# Fitting a Nanobody to the Strands of a gp53-like Domain

A protein surface that mixes polar and nonpolar side chains makes competing demands on a binder. Covering leucines and valines is generally favorable, but covering serines, threonines and glutamines strips away water whose hydrogen bonds must be replaced. The target here, a gp53-like domain-containing protein from Xenorhabdus, presents such a mixture on its strands and neighboring loops.

Target sequence: MSFFESRQTKSGYQKLPSGVIIQWGQAIGQHPSSPSDGWSQVSGTIQFAIPFTNQCVAVTCSLVDGGSDNQWVAIAQTVLTDRYSAGLLIHTKYIPPRAPTLSYIAIGY

Starting nanobody: QVQLVESGGGLVQVGGSLRLSCVVSGSIRSINIVGWYRQAPGKRREMVADILGDRYANYAGSVKGRFTISRDNAKKTSYLQMNNVKPEDTGVYYCRLQDTDEYWGQGTQVTVSS

Folding the sequences together gives this model.
């Protein structure tokens, strides 16, 4: 029972018997103010649905909505992690029309 | 509760330098974004610089190369070093912290004079 505890919401988690936890949700980056060489960089943070017992091992993100009028892409670089959160550098090609929203999956124990 | 207190504002000559400080108190997550925003009379508040952790900084194009954001996590303090200031840098400067929530300071006035 407790080995499979989960919260199945937009920001949620799934525990596994091994003690591994899978988590998901969304991160919102800051709106970039000035691009360089066609690239923009913004910072973002993730607050995990629950803290990992020991550590976050990996985080991956994808852009939720790039919009049809401004076909732009984003790549998130995870640069900081602890049990509670992650810090992201979000690199975009072209200027996004709004602060980028990314979906994330995180795994740890 | 989280509180942000700015200091270091004042009068500075064109081409001069000024350092703003923002002390953060209260319980915050270790991974957060601290930034500086400014508002000139009749204009919207605009981002000047922010920093994720203690080393990943972003700048507005109008200040890049002239301003430097930094922070000392041990002192829970962020700094905005303003060099080669221009008249358009005049305004109220606000410290902002984002973790789960967003927090603002009350602002400090910077006035650039000839």
């Amino acid at each position: 029972m407790s080995f499979f505890e989960s919260r199945q919401t937009k920001s949620g988690y799934q525990k596994l018997p091994s003690g591994v936890i899978i988590q998901w949700g969304q991160a919102i980056g800051q709106h970039p103010s000035s691009p360089s060489d066609g690239w923009s960089q913004v910072s973002g943070t993730i607050q995990f649905a629950i803290p990992f017992t020991n550590q976050c091992v990996a985080v991956t993100c994808s852009l939720v909505d790039g919009g049809s009028d401004n076909q732009w892409v984003a790549i998130a670089q995870t640069v900081l992690t602890d049990r509670y959160s992650a810090g992201l550098l979000i690199h975009t090609k072209y200027i996004p029309p709004r602060a980028p929203t990314l979906s994330y999956i995180a795994i740890g124990y | 509760q989280v509180q942000l207190v700015e200091s270091g504002g004042g009068l500075v000559q064109v081409g001069g330098s000024l350092r703003l400080s923002c002390v953060v108190s209260g319980s915050i997550r270790s991974i957060n974004i601290v930034g500086w925003y400014r508002q000139a009379p009749g204009k919207r508040r605009e981002m000047v610089a922010d920093i994720l952790g203690d080393r990943y900084a972003n700048y507005a194009g109008s200040v890049k190369g002239r301003f430097t954001i930094s922070r000392d996590n041990a002192k829970k303090t962020s700094y905005l070093q303003m060099n080669n200031v221009k008249p358009e840098d005049t305004g109220v400067y606000y410290c902002r912290l984002q973790d789960t929530d967003e927090y603002w300071g009350q602002g400090t006035q910077v006035t650039v004079s000839s």

Residues are numbered sequentially along each chain, not by an antibody scheme. All structures and binding effects come from computed models of the interface, not from measurement. Each variant is built from and compared with the reference, the best design up to that point. Substitutions come in pairs, so their individual contributions can only be inferred.

## CDR2 and the surrounding loops

The first variant is Gly53→Trp/Arg96→Asn. In the starting nanobody, Gly53 of CDR2 grazes target Leu80, and Arg96 of CDR3 grazes target Gln30. Predicted affinity is essentially unchanged. Trp53 and binder Arg55 now pack on Leu80, and binder Ile31 gains a backbone hydrogen bond to target Ser85, while the Gly61 backbone loses its bond to target Ser34. The gains and losses may cancel.

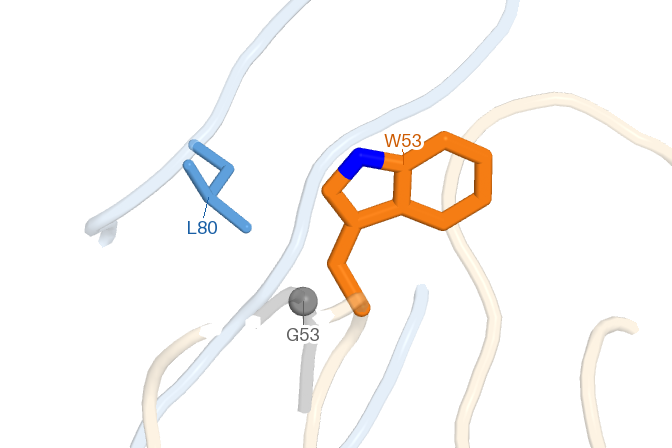
Gly53→Trp is shown beside target Leu80, with the old side chain in gray, the new one in orange and target residues in blue. In every panel, a dashed line is a polar contact in that particular model; the description keeps to bonds found in a majority of the models.

Leu52→Arg/Tyr59→Gly alters CDR2, where Leu52 rests on target Ser43, Leu80, Gly87 and Leu88, and the Tyr59 backbone hydrogen-bonds to target Ser34. The pair is predicted to impair binding severely, and no reliable binding mode emerges. A charge is probably costly in this largely nonpolar patch, and glycine may loosen the backbone.

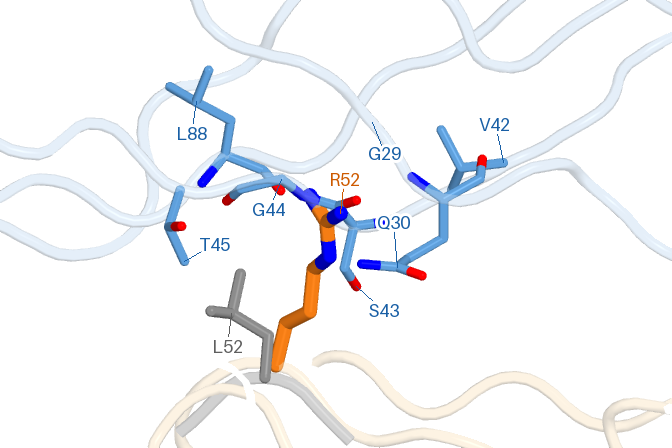
Leu52→Arg is overlaid on the reference pose near target Val42, Ser43 and Leu88.

In Arg29→Ser/Gln98→Met, the original CDR1 arginine hydrogen-bonds to target Gln47 and packs against it and Tyr84, while Gln98 of CDR3 brushes target Ile28, Gln30 and Thr45. The change is computed to be neutral. Ser29 keeps the hydrogen bond without the packing, suggesting that arginine's length is dispensable. Met98 only skims Gln30, framework Met47 gains contact with target Ser33, and Gly61 again loses its bond.

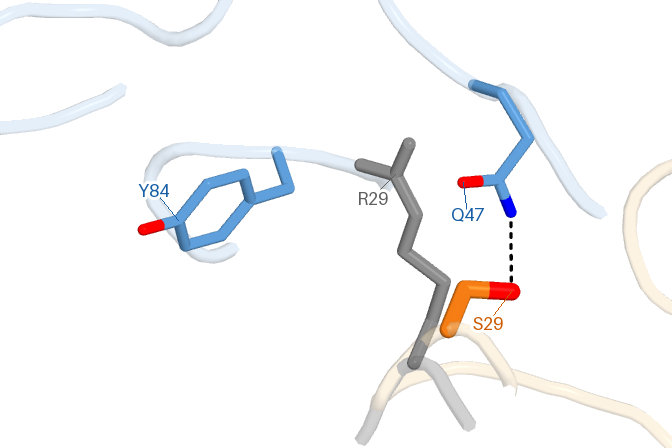
Arg29→Ser is shown with target Gln47 and Tyr84.

Arg29→Gln/Asp50→Tyr replaces the same arginine along with a CDR2 aspartate that lightly touches target Gln30 and Ser43. Predicted affinity decreases sharply, and the model cannot place the nanobody with confidence. Since position 29 accepts serine, the likelier cause is a tyrosine ring crowding the polar residues opposite position 50.

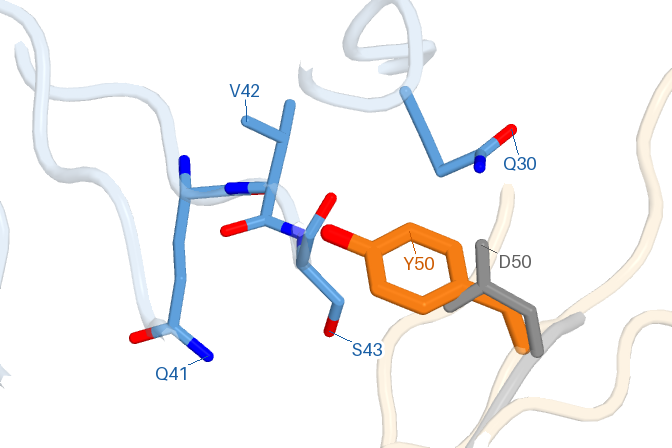
Asp50→Tyr is overlaid on the reference pose beside target Gln30, Gln41, Val42 and Ser43.

Leu52→Met/Tyr59→Ala returns to the leucine over target Leu80 and Leu88 and the backbone contact with target Ser34. Predicted binding stays about level. Met52 packs on target Leu80, Gly87, Leu88 and Leu89, though no longer on Ser43, and Ala59 makes no persistent contact. A flexible nonpolar chain evidently can stand in for leucine, and the bond from position 59 seems expendable.

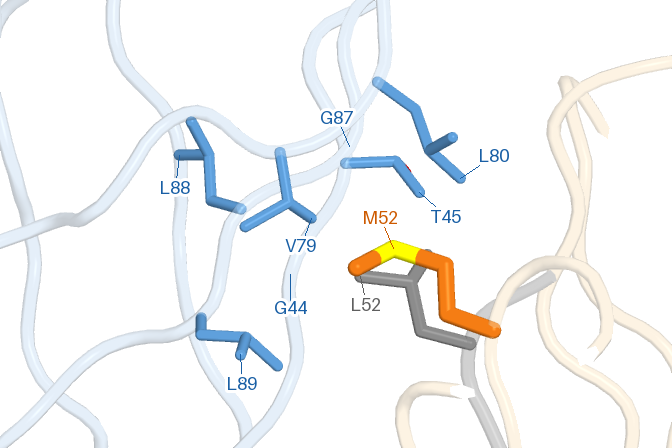
Leu52→Met is shown among target Leu80, Gly87, Leu88 and Leu89.

Asn58→Phe/Asp99→Gly removes a CDR2 amide that hydrogen-bonds to target Gln41 and Ser43, and a CDR3 aspartate at the fringe of target Thr45. The result is computed to be strongly unfavorable, with no dependable pose. Phenylalanine cannot supply the amide's hydrogen bonds, although added flexibility in CDR3 could also contribute.

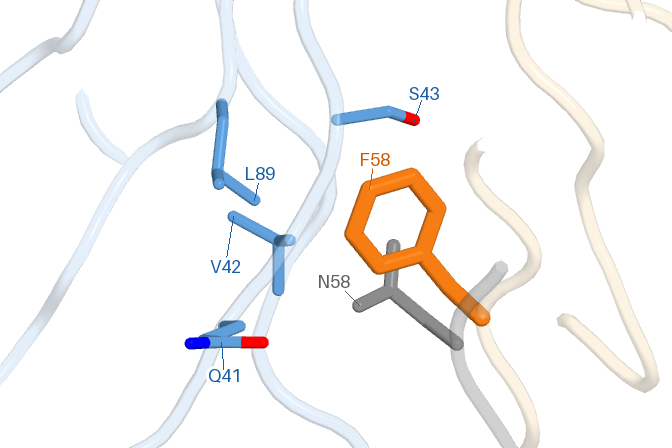
Asn58→Phe is shown with target Gln41, Val42, Ser43 and Leu89.

Val34→Met/Leu52→Ile pairs a CDR1 valine that has no lasting target contact with the leucine on the nonpolar patch. Predicted affinity decreases, and the placement becomes uncertain. Isoleucine branches closer to the backbone than leucine and may fit the patch poorly. Alternatively, Met34 may disturb the nanobody's own packing.

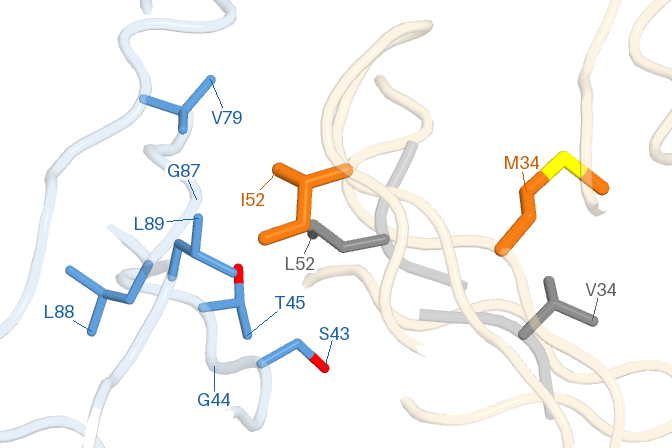
Leu52→Ile and Val34→Met are shown with target Ser43, Gly87, Leu88 and Leu89.

## CDR1 and the strands it faces

In Ser30→Gly/Asp101→Gly, the CDR1 serine initially hydrogen-bonds to target Asp82, while Asp101 of CDR3 has no steady contact. The pair is predicted to improve binding and becomes the reference. Gly30 only grazes target Asp82, Tyr84 and Ser85, and binder Leu52 slips off target Leu80, but the neighboring Ile31 backbone now hydrogen-bonds to target Gln47 and Ser85. Glycine may let CDR1 adopt a shape that presents its backbone to the target. Gly101 remains out of contact, though an indirect effect is possible.

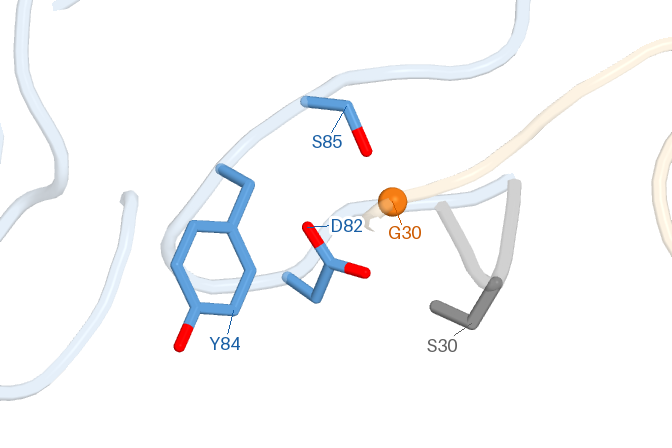
Ser30→Gly is shown beside target Asp82, Tyr84 and Ser85.

Gly30→Phe/Tyr56→His changes that lightly contacting glycine and a CDR2 tyrosine lying on target Val79, Leu80 and Leu89. A large decrease in affinity is predicted, and no convincing complex forms. Phenylalanine may restrict the CDR1 backbone, while the smaller, more polar histidine would cover the aliphatic side chains less well.

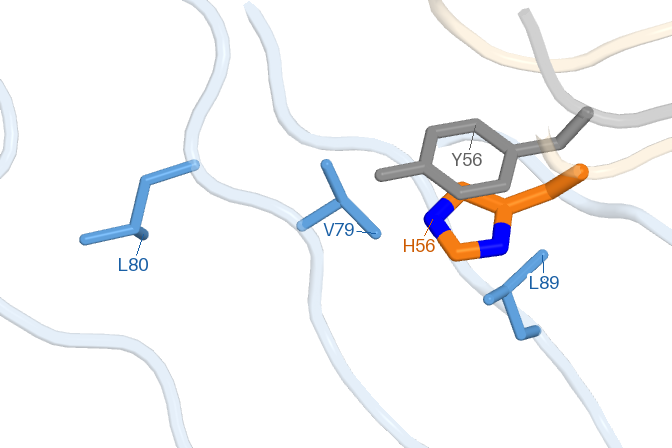
Tyr56→His is shown against target Val79, Leu80 and Leu89.

Ile31→Tyr/Ile33→Ser replaces both of these CDR1 isoleucines. Ile31 packs on target Leu80, Thr81, Asp82, Ser85 and Ala86, and Ile33 covers target Ser43, Gly44 and Thr45. Predicted affinity increases, making this variant the reference.

Tyr31 preserves the backbone bonds and the packing on Leu80, Thr81 and Asp82. Binder Ser33 hydrogen-bonds to target Gln30 and Ser43, plausibly satisfying polar groups that isoleucine could only cover. The framework also engages: Tyr37 bonds to the backbone of target His31, and Met47 packs on target Val42 and bonds through its backbone to target Ser33. These gains appear to outweigh the hydrogen bonds lost from binder Asn58 to Ser43 and from binder Gln98 to Gln30.

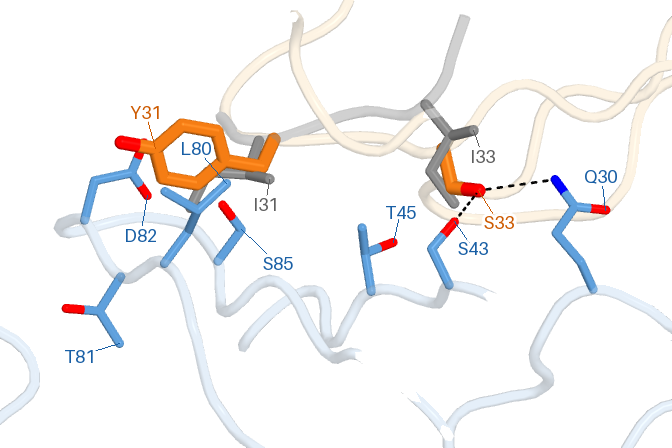
Ile31→Tyr and Ile33→Ser are shown with target Gln30, Ser43, Leu80, Thr81 and Asp82.

## Contacts around target Gln30, Ser43 and Thr45

Asn32→Asp/Leu52→Val alters a CDR1 asparagine that skims target Thr45, and Leu52, which in this reference again reaches target Leu80 as well as Ser43, Gly87 and Leu88. The combination is computed to be very unfavorable. Val52 touches only Ser43 and Gly87, and binder Met47 loses target Val42. Asp32 brings a charge without a new partner. Valine is probably too short to reach the leucines, and it shares isoleucine's branching near the backbone.

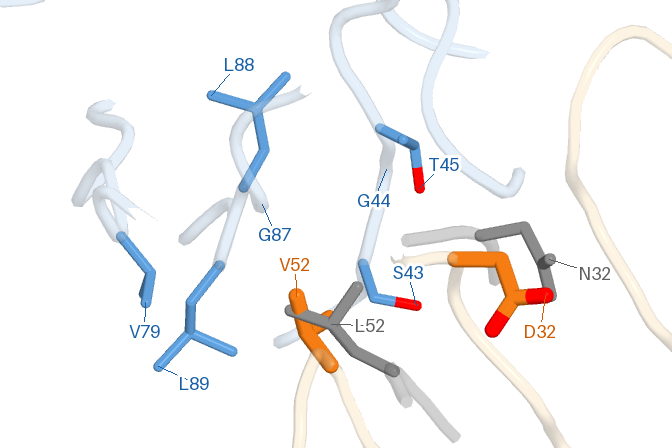
Leu52→Val and Asn32→Asp are shown with target Ser43, Thr45, Gly87 and Leu88.

In Arg29→Tyr/Ser33→Leu, the arginine now packs only on target Tyr84, and the serine bonds to target Gln30 and Ser43. Predicted affinity falls steeply. Tyr29 still meets Tyr84, but Leu33 rests on Ser43 and Thr45 without hydrogen bonding. Although binder Asn58 regains its bond to Ser43, the Tyr31 backbone loses target Gln47, Tyr37 loses target His31, and Met47 loses target Val42. A larger nonpolar residue at position 33 seems to undo the close fit around it.

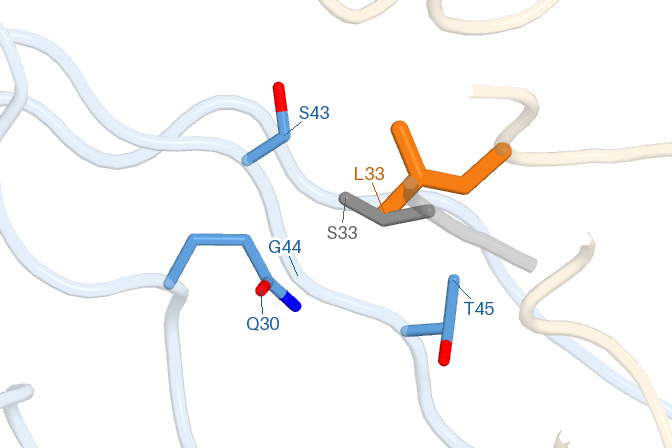
Ser33→Leu is shown opposite target Gln30, Ser43, Gly44 and Thr45.

Tyr31→His/Gln98→Ser changes the ring over target Leu80, Thr81 and Asp82, together with a glutamine that now packs on target Ile28, Gly44 and Thr45 and hydrogen-bonds to Ile28 and Thr45. There is little effect on predicted binding. His31 retains the backbone bonds and most of the packing, so a smaller ring appears sufficient. Ser98 keeps the bond to the Ile28 backbone and packs on target Gln30. The contacts do not explain why losing Thr45 costs so little.

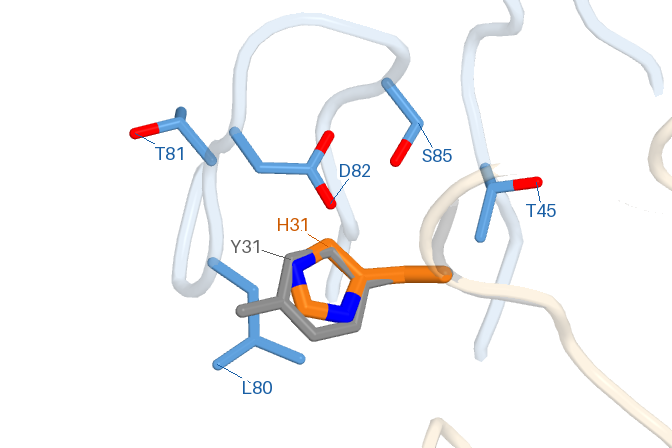
Tyr31→His is shown with target Leu80, Thr81, Asp82 and Ser85.

Ser33→Arg/Arg96→Gly replaces residues that both hydrogen-bond to target Gln30 in the reference, with Ser33 also bonding to target Ser43 and Arg96 to the target Gly29 backbone. This is predicted to impair binding greatly and leaves the pose unresolved. Arginine is probably too large for the serine's place. Position 96 accepted asparagine when it was peripheral, but removing its side chain may matter now that it is engaged.

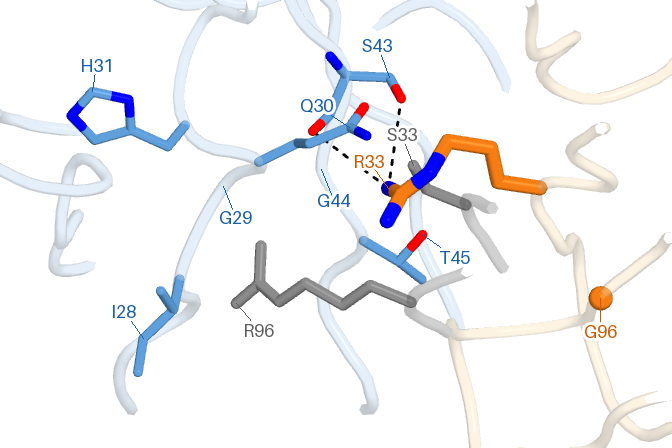
Ser33→Arg and Arg96→Gly are shown around target Gly29, Gln30 and Ser43.

Tyr31→Ser/Ser33→Asp again changes the ring on target Leu80 and the hydroxyl between target Gln30 and Ser43. Predicted affinity decreases substantially, with no trustworthy placement. Serine at position 31 lacks the packing surface of isoleucine, tyrosine or histidine, and Asp33 would likely bury a charge among neutral partners.

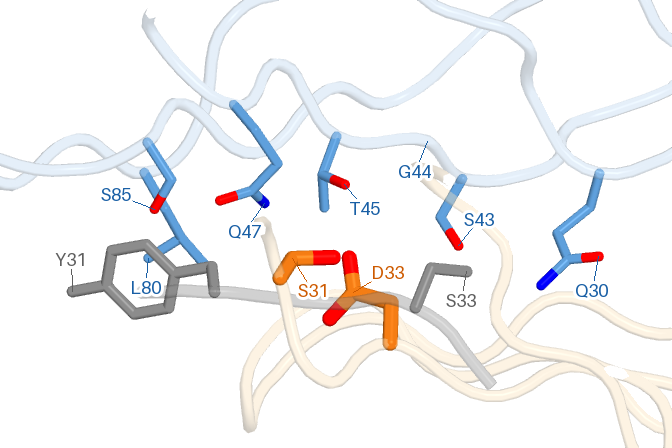
Tyr31→Ser and Ser33→Asp are overlaid on the reference pose near target Gln30, Ser43, Leu80 and Ser85.

In Val34→Tyr/Asn58→Tyr, the valine lightly touches target Gln30, while the asparagine bonds to target Gln41 and packs on it and Val42. The pair is computed to be highly unfavorable. Tyr34 still only grazes Gln30, and Tyr58 packs on Gln41 without a hydrogen bond. Binder Tyr37 gains packing on target His31 and the Asp99 backbone bonds to target Thr45, but binder Ser33 and Asp50 lose packing on Ser43 and Val42, respectively. As with phenylalanine, a ring seems a poor replacement for Asn58, though bulk at position 34 may share the blame.

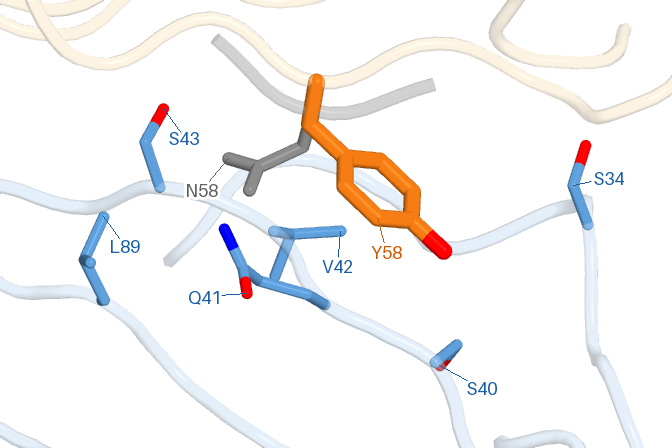
Asn58→Tyr is shown with target Gln41, Val42, Ser43 and Leu89.

## The assembled interface

The best design carries Ser30→Gly/Ile31→Tyr/Ile33→Ser/Asp101→Gly. Its predicted binding is far better than that of the starting nanobody, and its interface is modelled with moderate confidence.

Final sequence: QVQLVESGGGLVQVGGSLRLSCVVSGSIRGYNSVGWYRQAPGKRREMVADILGDRYANYAGSVKGRFTISRDNAKKTSYLQMNNVKPEDTGVYYCRLQDTGEYWGQGTQVTVSS

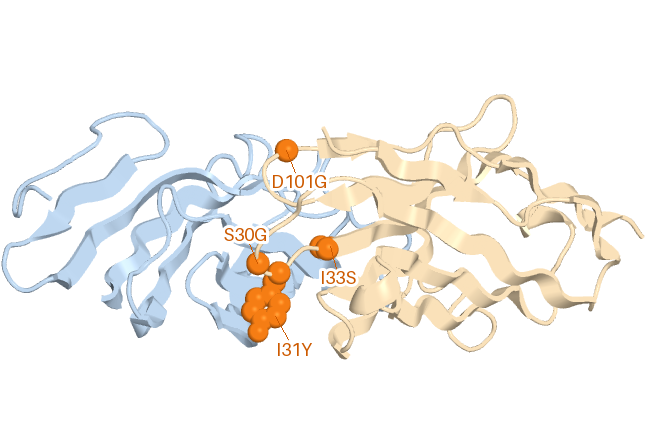
The final complex is shown with the target in pale blue, the nanobody in pale orange and the side chains that differ from the start as orange spheres.

The predictions favor nonpolar coverage of target Val79, Leu80, Leu88 and Leu89, supplied by binder Tyr56 and by leucine or methionine at position 52. In CDR1, they favor glycine at position 30 and a substantial side chain at 31, such as tyrosine or histidine, that packs on target Leu80 and Thr81 while its backbone bonds to Gln47 and Ser85.

Across target Gln30, Gln41 and Ser43, the models prefer compact hydrogen-bonding partners: binder Ser33, Asp50 and Asn58. Arg96 and framework Tyr37 and Met47 extend the interface over the target's loop from Gly29 to Ser33, while position 98 is more permissive.

The substitutions to avoid, judged only in pairs, are charged or β-branched residues at binder position 52, bulky or charged residues at 33, rings at 30, 50 and 58, larger side chains at 34, and smaller, more polar ones such as serine at 31 or histidine at 56.